# Nanobody design against a Parabasalia SUI1 family protein

The target was a translation initiation factor of the SUI1 family from Parabasalia, possibly a single domain of the protein. Its site was a largely helical surface with an adjoining loop, mixing lysines and acidic residues with aromatic and aliphatic side chains.

Target sequence: MSADPFKDADLPEDPFDDKDDPTVGVISEPVNEVHIRIQQRNGKKCLTLVQGLPPKLNLKKVMQYFKKNFCCNGTIVEDDAAGRVLQLTGDQRKVIADFLINEKICRKEQVKIHGVL

Starting nanobody: EVQLVESGGGTVQPGGSLRLSCEVSGTDISNAISGWDRQAPGKQRELVATIFSSGTTNYADSVKGRFAISRDKDKNTVYLEMNNLKPEDTAVYYCDVIPLREFYDDSPDSWGQGTQVTVSS

Folding the sequences together gives this model.
Amino acid sequence: MSADPFKDADLPEDPFDDKDDPTVGVISEPVNEVHIRIQQRNGKKCLTLVQGLPPKLNLKKVMQYFKKNFCCNGTIVEDDAAGRVLQLTGDQRKVIADFLINEKICRKEQVKIHGVL
Amino acid sequence: EVQLVESGGGTVQPGGSLRLSCEVSGTDISNAISGWDRQAPGKQRELVATIFSSGTTNYADSVKGRFAISRDKDKNTVYLEMNNLKPEDTAVYYCDVIPLREFYDDSPDSWGQGTQVTVSS
């Protein structure tokens, strides 16, 4: 507000913030985060849930790789609210995070591991 | 199309060493996950070693400290150094190379024919 009343004061529309900039058609939704969670099942077993994987990723191929290399079972679930979710038996959080980061599918800061150890 | 040519198998005595090679064509192993599986008669196929595109490695507990996976990017070749071999290491060893782009399409998996390793006195 300064001398010029609109001097960008905040252009309340200070545009950076106002325009979650969907660059090159990219929407400002948080699709760039991957969330890896534990869900307790009945008894002492758990599931690992993976949400937010890149849309271009072939989840069938990724699930095949996980089952073979982590000695687990799993399924792909599509949810209207959560999108595509991988469910794997057991606690596979570390090995999944390591895979995504080591293969440069995700940057480390994109991978959010949840749950108490 | 990925093609794999495995070699280096053979018969050795317990405590011996072998080096398996997997020559890869159709993809750049710098952009692939590479590894070795093995299958002994009457047993399920077992993952032995993996080298990720980053160069990070992982091993089955049964071979840690004895086996080493590596690659030569200039020759586009994946290796498995096997030391202190034991009779239980007897199996057909298979190279596995998964280009990272396969996680983005429906390409079929590729496997080699395998190379026999026999450890016997």

Every structure here was predicted, and every verdict on binding was computed from those models rather than measured. Residues are numbered sequentially along each chain, without an antibody numbering scheme.

In the starting model, the nanobody's CDR3 lay along the target's Lys56, Leu57, Asn58 and Lys61 and reached Val62, Tyr65, Phe99 and Glu103. CDR1 met Tyr65, Phe99 and Glu103, CDR2 met Asn102 and Glu103, and the framework touched Lys68 and Asn69.

## Isoleucine in place of Leu100

With isoleucine in place of Leu100 in CDR3, predicted binding was improved. Both side chains rested against the target's Glu103, so the contacts did not explain the gain. Isoleucine branches closer to the backbone and may have steadied the loop. This variant became the best design so far.

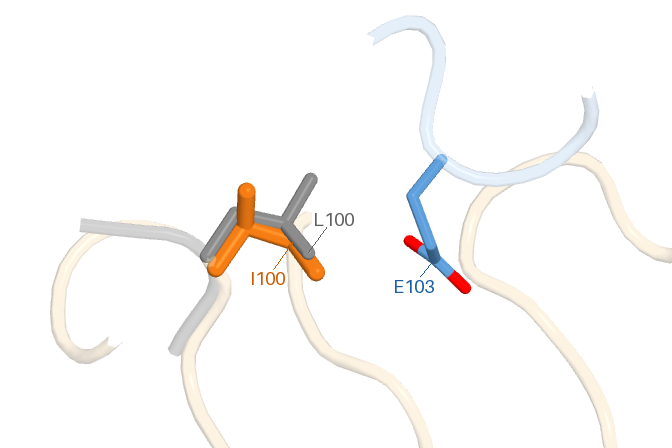
Isoleucine (orange) in place of the binder's Leu100 (gray), beside the target's Glu103 (blue). In every panel, a dashed line is a polar contact in that particular model; a bond that most other predictions lack is treated as absent in the text.

## Glycine in place of Ser107

Glycine in place of Ser107, later in CDR3, was predicted to be neutral. Serine had hydrogen-bonded to the target's Lys61 through its backbone, and glycine did the same, suggesting that the side chain was dispensable in this setting. The mutation was not kept.

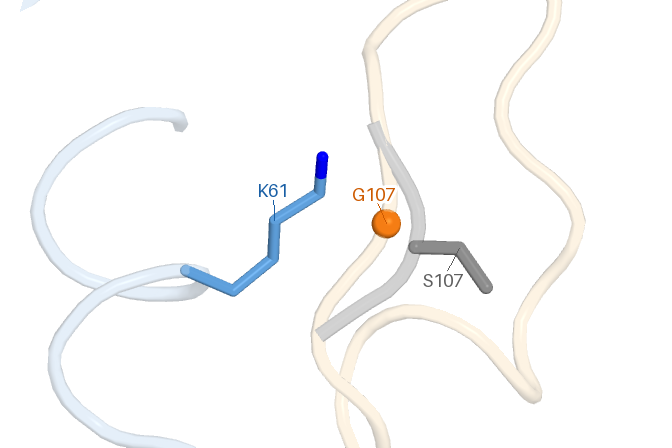
Glycine in place of the binder's Ser107, with the target's Lys61.

## Isoleucine in place of Ser53

The variant with isoleucine in place of Ser53 in CDR2 was expected to be a weaker binder. Serine had bonded to the target's Glu103 through both backbone and hydroxyl, whereas the variant could not be placed reliably on the target. A larger, nonpolar side chain probably made a poor neighbour for that carboxylate, and serine stayed.

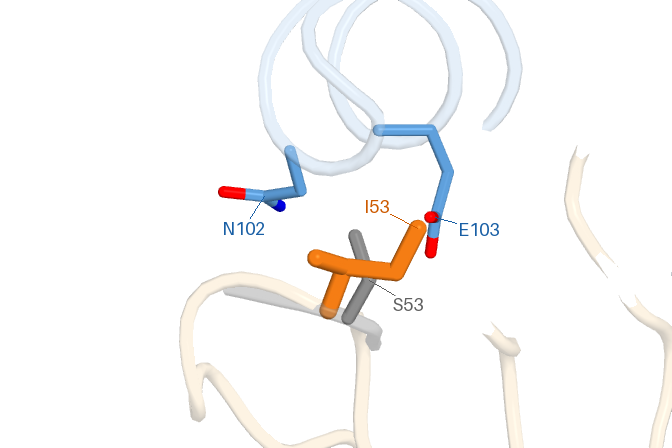
Isoleucine in place of the binder's Ser53, laid onto the earlier design's pose, near the target's Asn102 and Glu103.

## Tyrosine in place of Ser53

Tyrosine in place of Ser53 ranked far worse. The binding arrangement was again uncertain, so no new contacts could be trusted. Tyrosine has a hydroxyl, but carries it at the far end of a bulky ring. Together with isoleucine, it suggested that reaching the target's Glu103 from here called for a small polar residue.

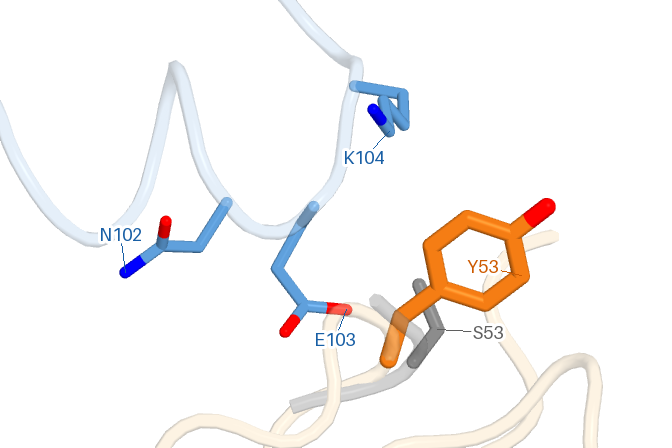
Tyrosine in place of the binder's Ser53, with the target's Asn102, Glu103 and Lys104.

## Tryptophan in place of Phe52

Tryptophan in place of Phe52 in CDR2 was predicted to be strongly beneficial. Phenylalanine had touched the target's Asn102 and Glu103. Tryptophan kept these, extended to Asp98 and Phe99, and hydrogen-bonded to Tyr65. Its larger ring system and indole NH plausibly suited a patch that was both aromatic and polar.

Elsewhere, the binder's Ser54 began hydrogen-bonding to the target's Glu103, and its Glu102 gained a backbone bond to Lys61. The binder's Ile33 lost contact with Glu103, and its Asp109 lost a salt bridge to Lys61. This became the best design so far, carrying Ile100 and Trp52.

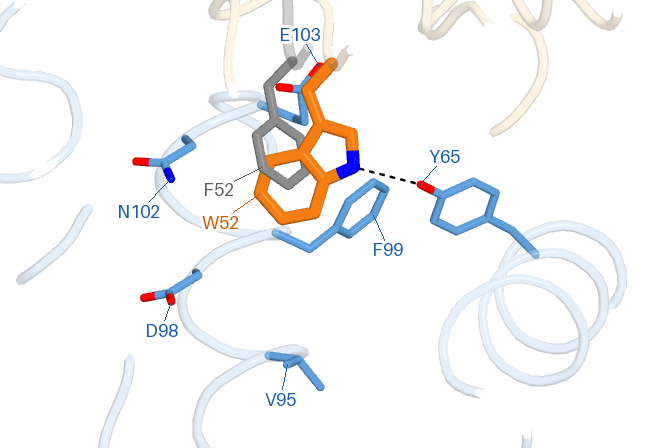
Tryptophan in place of the binder's Phe52, among the target's Tyr65, Val95, Asp98, Phe99, Asn102 and Glu103.

## Isoleucine in place of Tyr104

Predicted binding was sharply reduced by isoleucine in place of Tyr104 in CDR3. Tyrosine had lain against the target's Lys56 and Leu57, while isoleucine only grazed Lys56. The binder's Asp105 also lost its backbone bond to Asn58 and its salt bridge to Lys61, although Glu102 traded a backbone bond to Lys61 for a salt bridge. The long, flat ring seemed to hold this stretch against the target's loop, and it was retained.

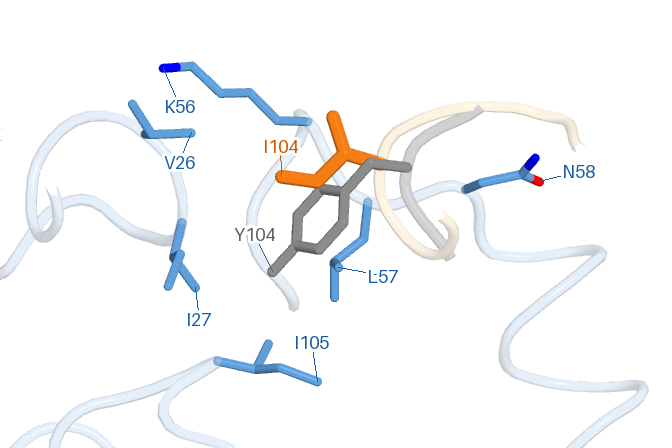
Isoleucine in place of the binder's Tyr104, with the target's Val26, Ile27, Lys56, Leu57, Asn58 and Ile105.

## Phenylalanine in place of Ile33

Phenylalanine in place of Ile33 in CDR1 was predicted to be very harmful. Isoleucine had nestled against the target's Tyr65 and Phe99, but the variant yielded no dependable model of the complex. The ring may have been too large for a space bordered by those aromatics, which the binder's Trp52 also contacted. Ile33 stayed.

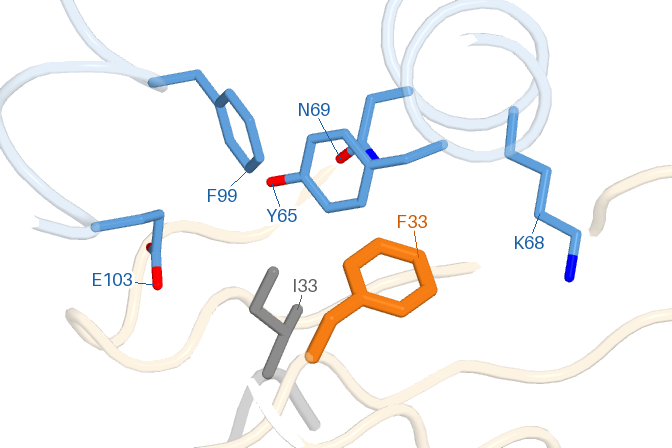
Phenylalanine in place of the binder's Ile33, with the target's Tyr65, Lys68, Asn69, Phe99 and Glu103.

## Tyrosine in place of Trp52

With tyrosine in place of Trp52, the nanobody was expected to be a much weaker binder. Tyrosine still touched the target's Phe99, Asn102 and Glu103, but lacked the contact with Asp98 and the hydrogen bond to Tyr65. The binder's Ser54 switched its bonding from Glu103 to Asn102, Thr56 also bonded to Asn102, and Ile33 regained Glu103, while the binder's Glu102 lost its backbone bond to Lys61.

Neither phenylalanine nor tyrosine matched tryptophan, which pointed to the indole's size and donor geometry. Trp52 was kept.

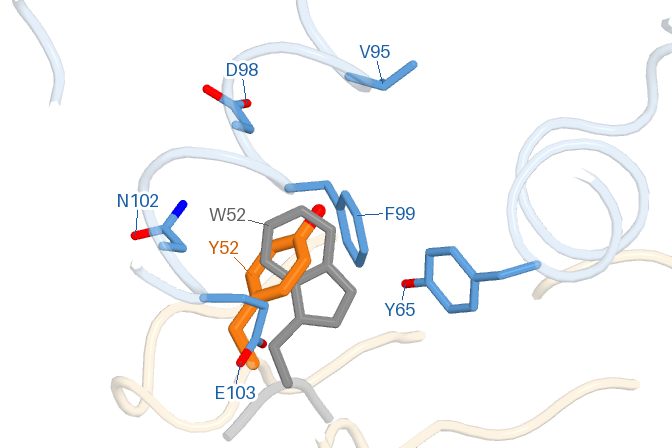
Tyrosine in place of the binder's Trp52, among the target's Tyr65, Val95, Asp98, Phe99, Asn102 and Glu103.

## Tyrosine in place of Phe103

Tyrosine in place of Phe103 in CDR3 was predicted to be severely deleterious. Phenylalanine had sat among the target's Lys61, Val62, Tyr65 and Phe99, with a backbone-to-backbone hydrogen bond to Asn58. The variant's position on the target was left in doubt. The added hydroxyl may have lacked room or a partner in this largely nonpolar recess, and the mutation was dropped.

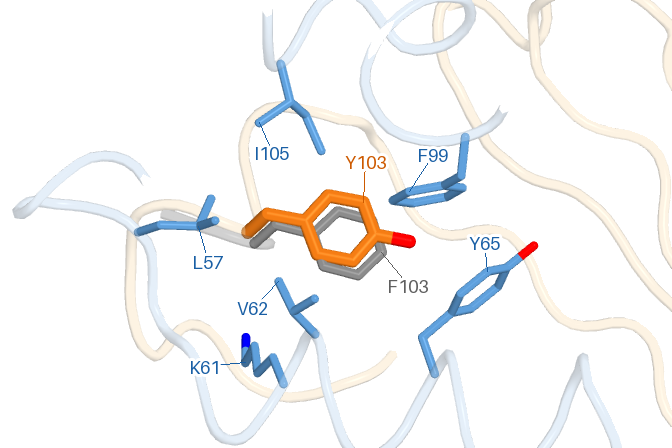
Tyrosine in place of the binder's Phe103, with the target's Leu57, Lys61, Val62, Tyr65, Phe99 and Ile105.

## Glycine in place of Ser107, alongside Trp52

Glycine in place of Ser107, now in the design carrying Trp52, ranked worse. Serine's backbone bond to the target's Lys61 gave way to a faint contact, and the binder's Glu102 backbone bond and Asp105 salt bridge to that lysine disappeared. Since the same mutation had been neutral earlier, glycine's flexibility apparently mattered only in some arrangements of the loop. Serine remained.

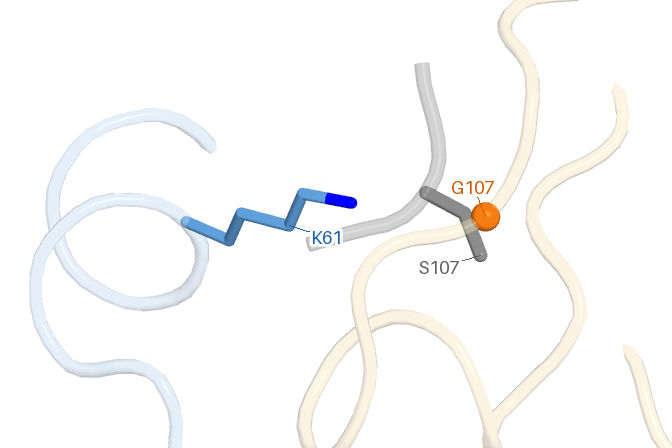
Glycine in place of the binder's Ser107, next to the target's Lys61.

## Alanine in place of Glu102

Alanine in place of Glu102 in CDR3 was predicted to be helpful. The glutamate had formed a salt bridge with the target's Lys61 in the starting design, but in the best design so far it bonded only through its backbone. Alanine preserved that bond, and the binder's Ser107 added a side-chain hydrogen bond to Lys61. Removing a long, unpaired acid may have let the loop settle around the lysine. Ala102 was carried forward with Trp52 and Ile100.

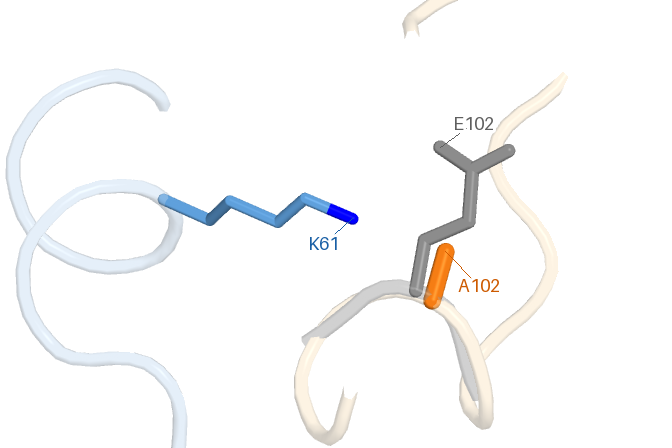
Alanine in place of the binder's Glu102, with the target's Lys61.

## Asparagine in place of Asp96

Predicted binding was essentially unchanged with asparagine in place of Asp96, at the base of CDR3. Aspartate had formed a salt bridge with the target's Lys68, whereas asparagine made no persistent contact. The bridge seemed to add little, perhaps because the framework's Asp37 also paired with that lysine. The mutation was not adopted.

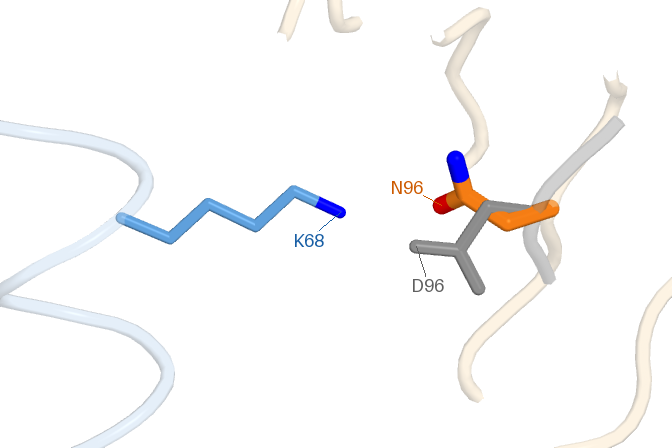
Asparagine in place of the binder's Asp96, with the target's Lys68.

## Isoleucine in place of Tyr104, alongside Ala102

Isoleucine in place of Tyr104, this time with Ala102 present, ranked far worse. It touched the target's Lys56 but missed Leu57. The binder's Asp105 lost its backbone bonds to Asn58 and Lys61 and its salt bridge to Lys61, which a new bridge from Asp109 to that lysine apparently could not offset. In both settings, the aromatic ring appeared to support its neighbour's polar contacts, and it stayed.

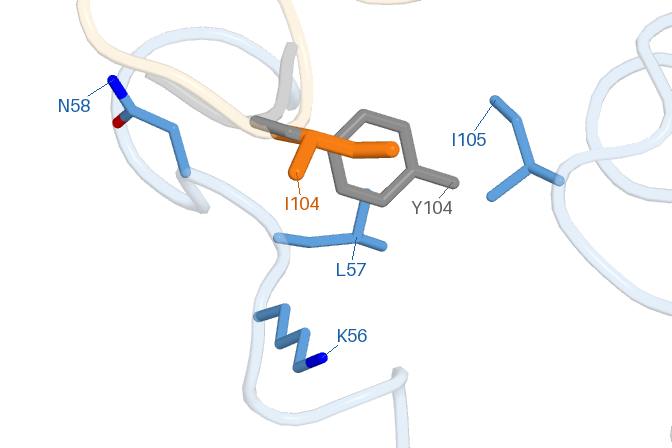
Isoleucine in place of the binder's Tyr104, with the target's Lys56, Leu57, Asn58 and Ile105.

## Threonine in place of Ser107

Threonine in place of Ser107 was predicted to be harmless, though no improvement. It kept the backbone bond to the target's Lys61 but not serine's side-chain bond. Across the variants at this position, those that preserved the backbone bond were tolerated, suggesting that it mattered more than the hydroxyl. The best design so far kept serine.

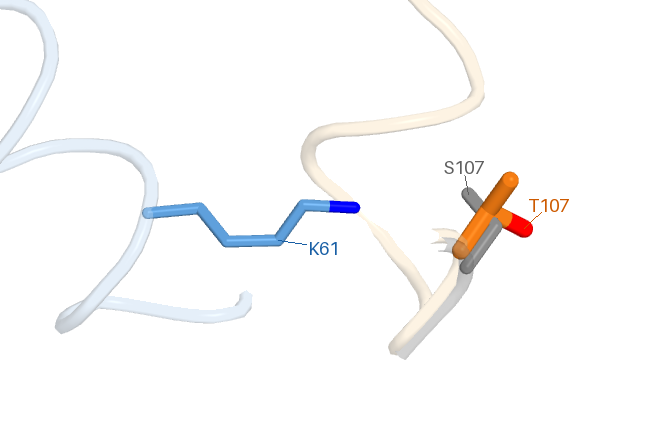
Threonine in place of the binder's Ser107, with the target's Lys61.

## Leucine in place of Phe103

Leucine in place of Phe103 reduced predicted binding. It retained the backbone bond to the target's Asn58 and the contact with Val62, but lost Lys61, Tyr65 and Phe99. The binder's Ile98 also came away from Tyr65. Leucine was nonpolar but probably too small to fill the recess, so phenylalanine stayed.

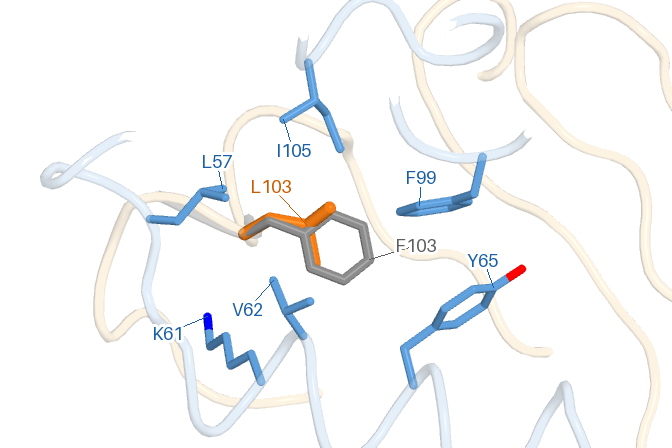
Leucine in place of the binder's Phe103, with the target's Leu57, Lys61, Val62, Tyr65, Phe99 and Ile105.

## Glutamate in place of Phe103

The variant with glutamate in place of Phe103 was expected to be a weaker binder. The nanobody shifted on the target, and the glutamate lay against Lys56, with none of phenylalanine's contacts. The binder's Leu47 left Asn69 and its Trp52 left Asp98, while Ser54 moved to bond with the backbone of Asn102 and touch the target's Glu103 and Lys104.

A charge was probably unwelcome in the nonpolar recess, although the contacts did not explain why tyrosine had fared worse still. The mutation was not kept.

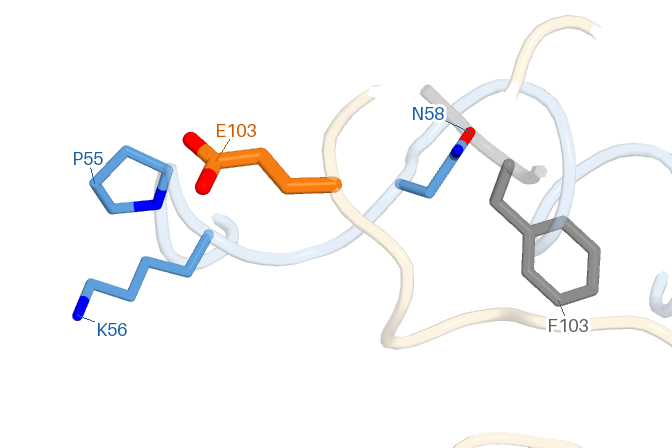
Glutamate in place of the binder's Phe103, with the old binder laid onto the new pose, near the target's Pro55, Lys56 and Asn58.

## The final design

The best design overall carried tryptophan in place of Phe52, isoleucine in place of Leu100 and alanine in place of Glu102. It ranked far better than the start, and its interface was modelled with confidence.

Final nanobody: EVQLVESGGGTVQPGGSLRLSCEVSGTDISNAISGWDRQAPGKQRELVATIWSSGTTNYADSVKGRFAISRDKDKNTVYLEMNNLKPEDTAVYYCDVIPIRAFYDDSPDSWGQGTQVTVSS

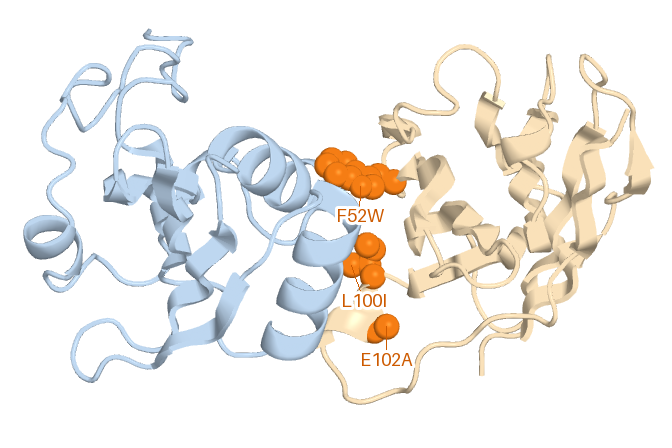
The whole final complex, with the target in pale blue, the binder in pale orange and the side chains that differ from the start as orange spheres.

## What the predictions favored

The predictions favored an interface carried by the binder's aromatic residues. Tryptophan at 52 spanned the target's helical surface and hydrogen-bonded to Tyr65, phenylalanine at 103 filled the recess by Val62, Tyr65 and Phe99, and tyrosine at 104 covered Lys56 and Leu57. Around them, the models preferred isoleucine to phenylalanine at 33 and to leucine at 100, and small, polar serine at 53 facing the target's Glu103.

The target's Lys61 was well served by backbone bonds from CDR3, with alanine at 102, serine or threonine at 107, and a salt bridge from Asp105. Not every charge pair counted, since the binder's Asp96 could be neutralized without predicted cost.

The changes to avoid were added bulk at 33 or 53, a single ring at 52, isoleucine at 104, glycine at 107 once Trp52 was present, and a smaller, hydroxylated or acidic side chain at 103.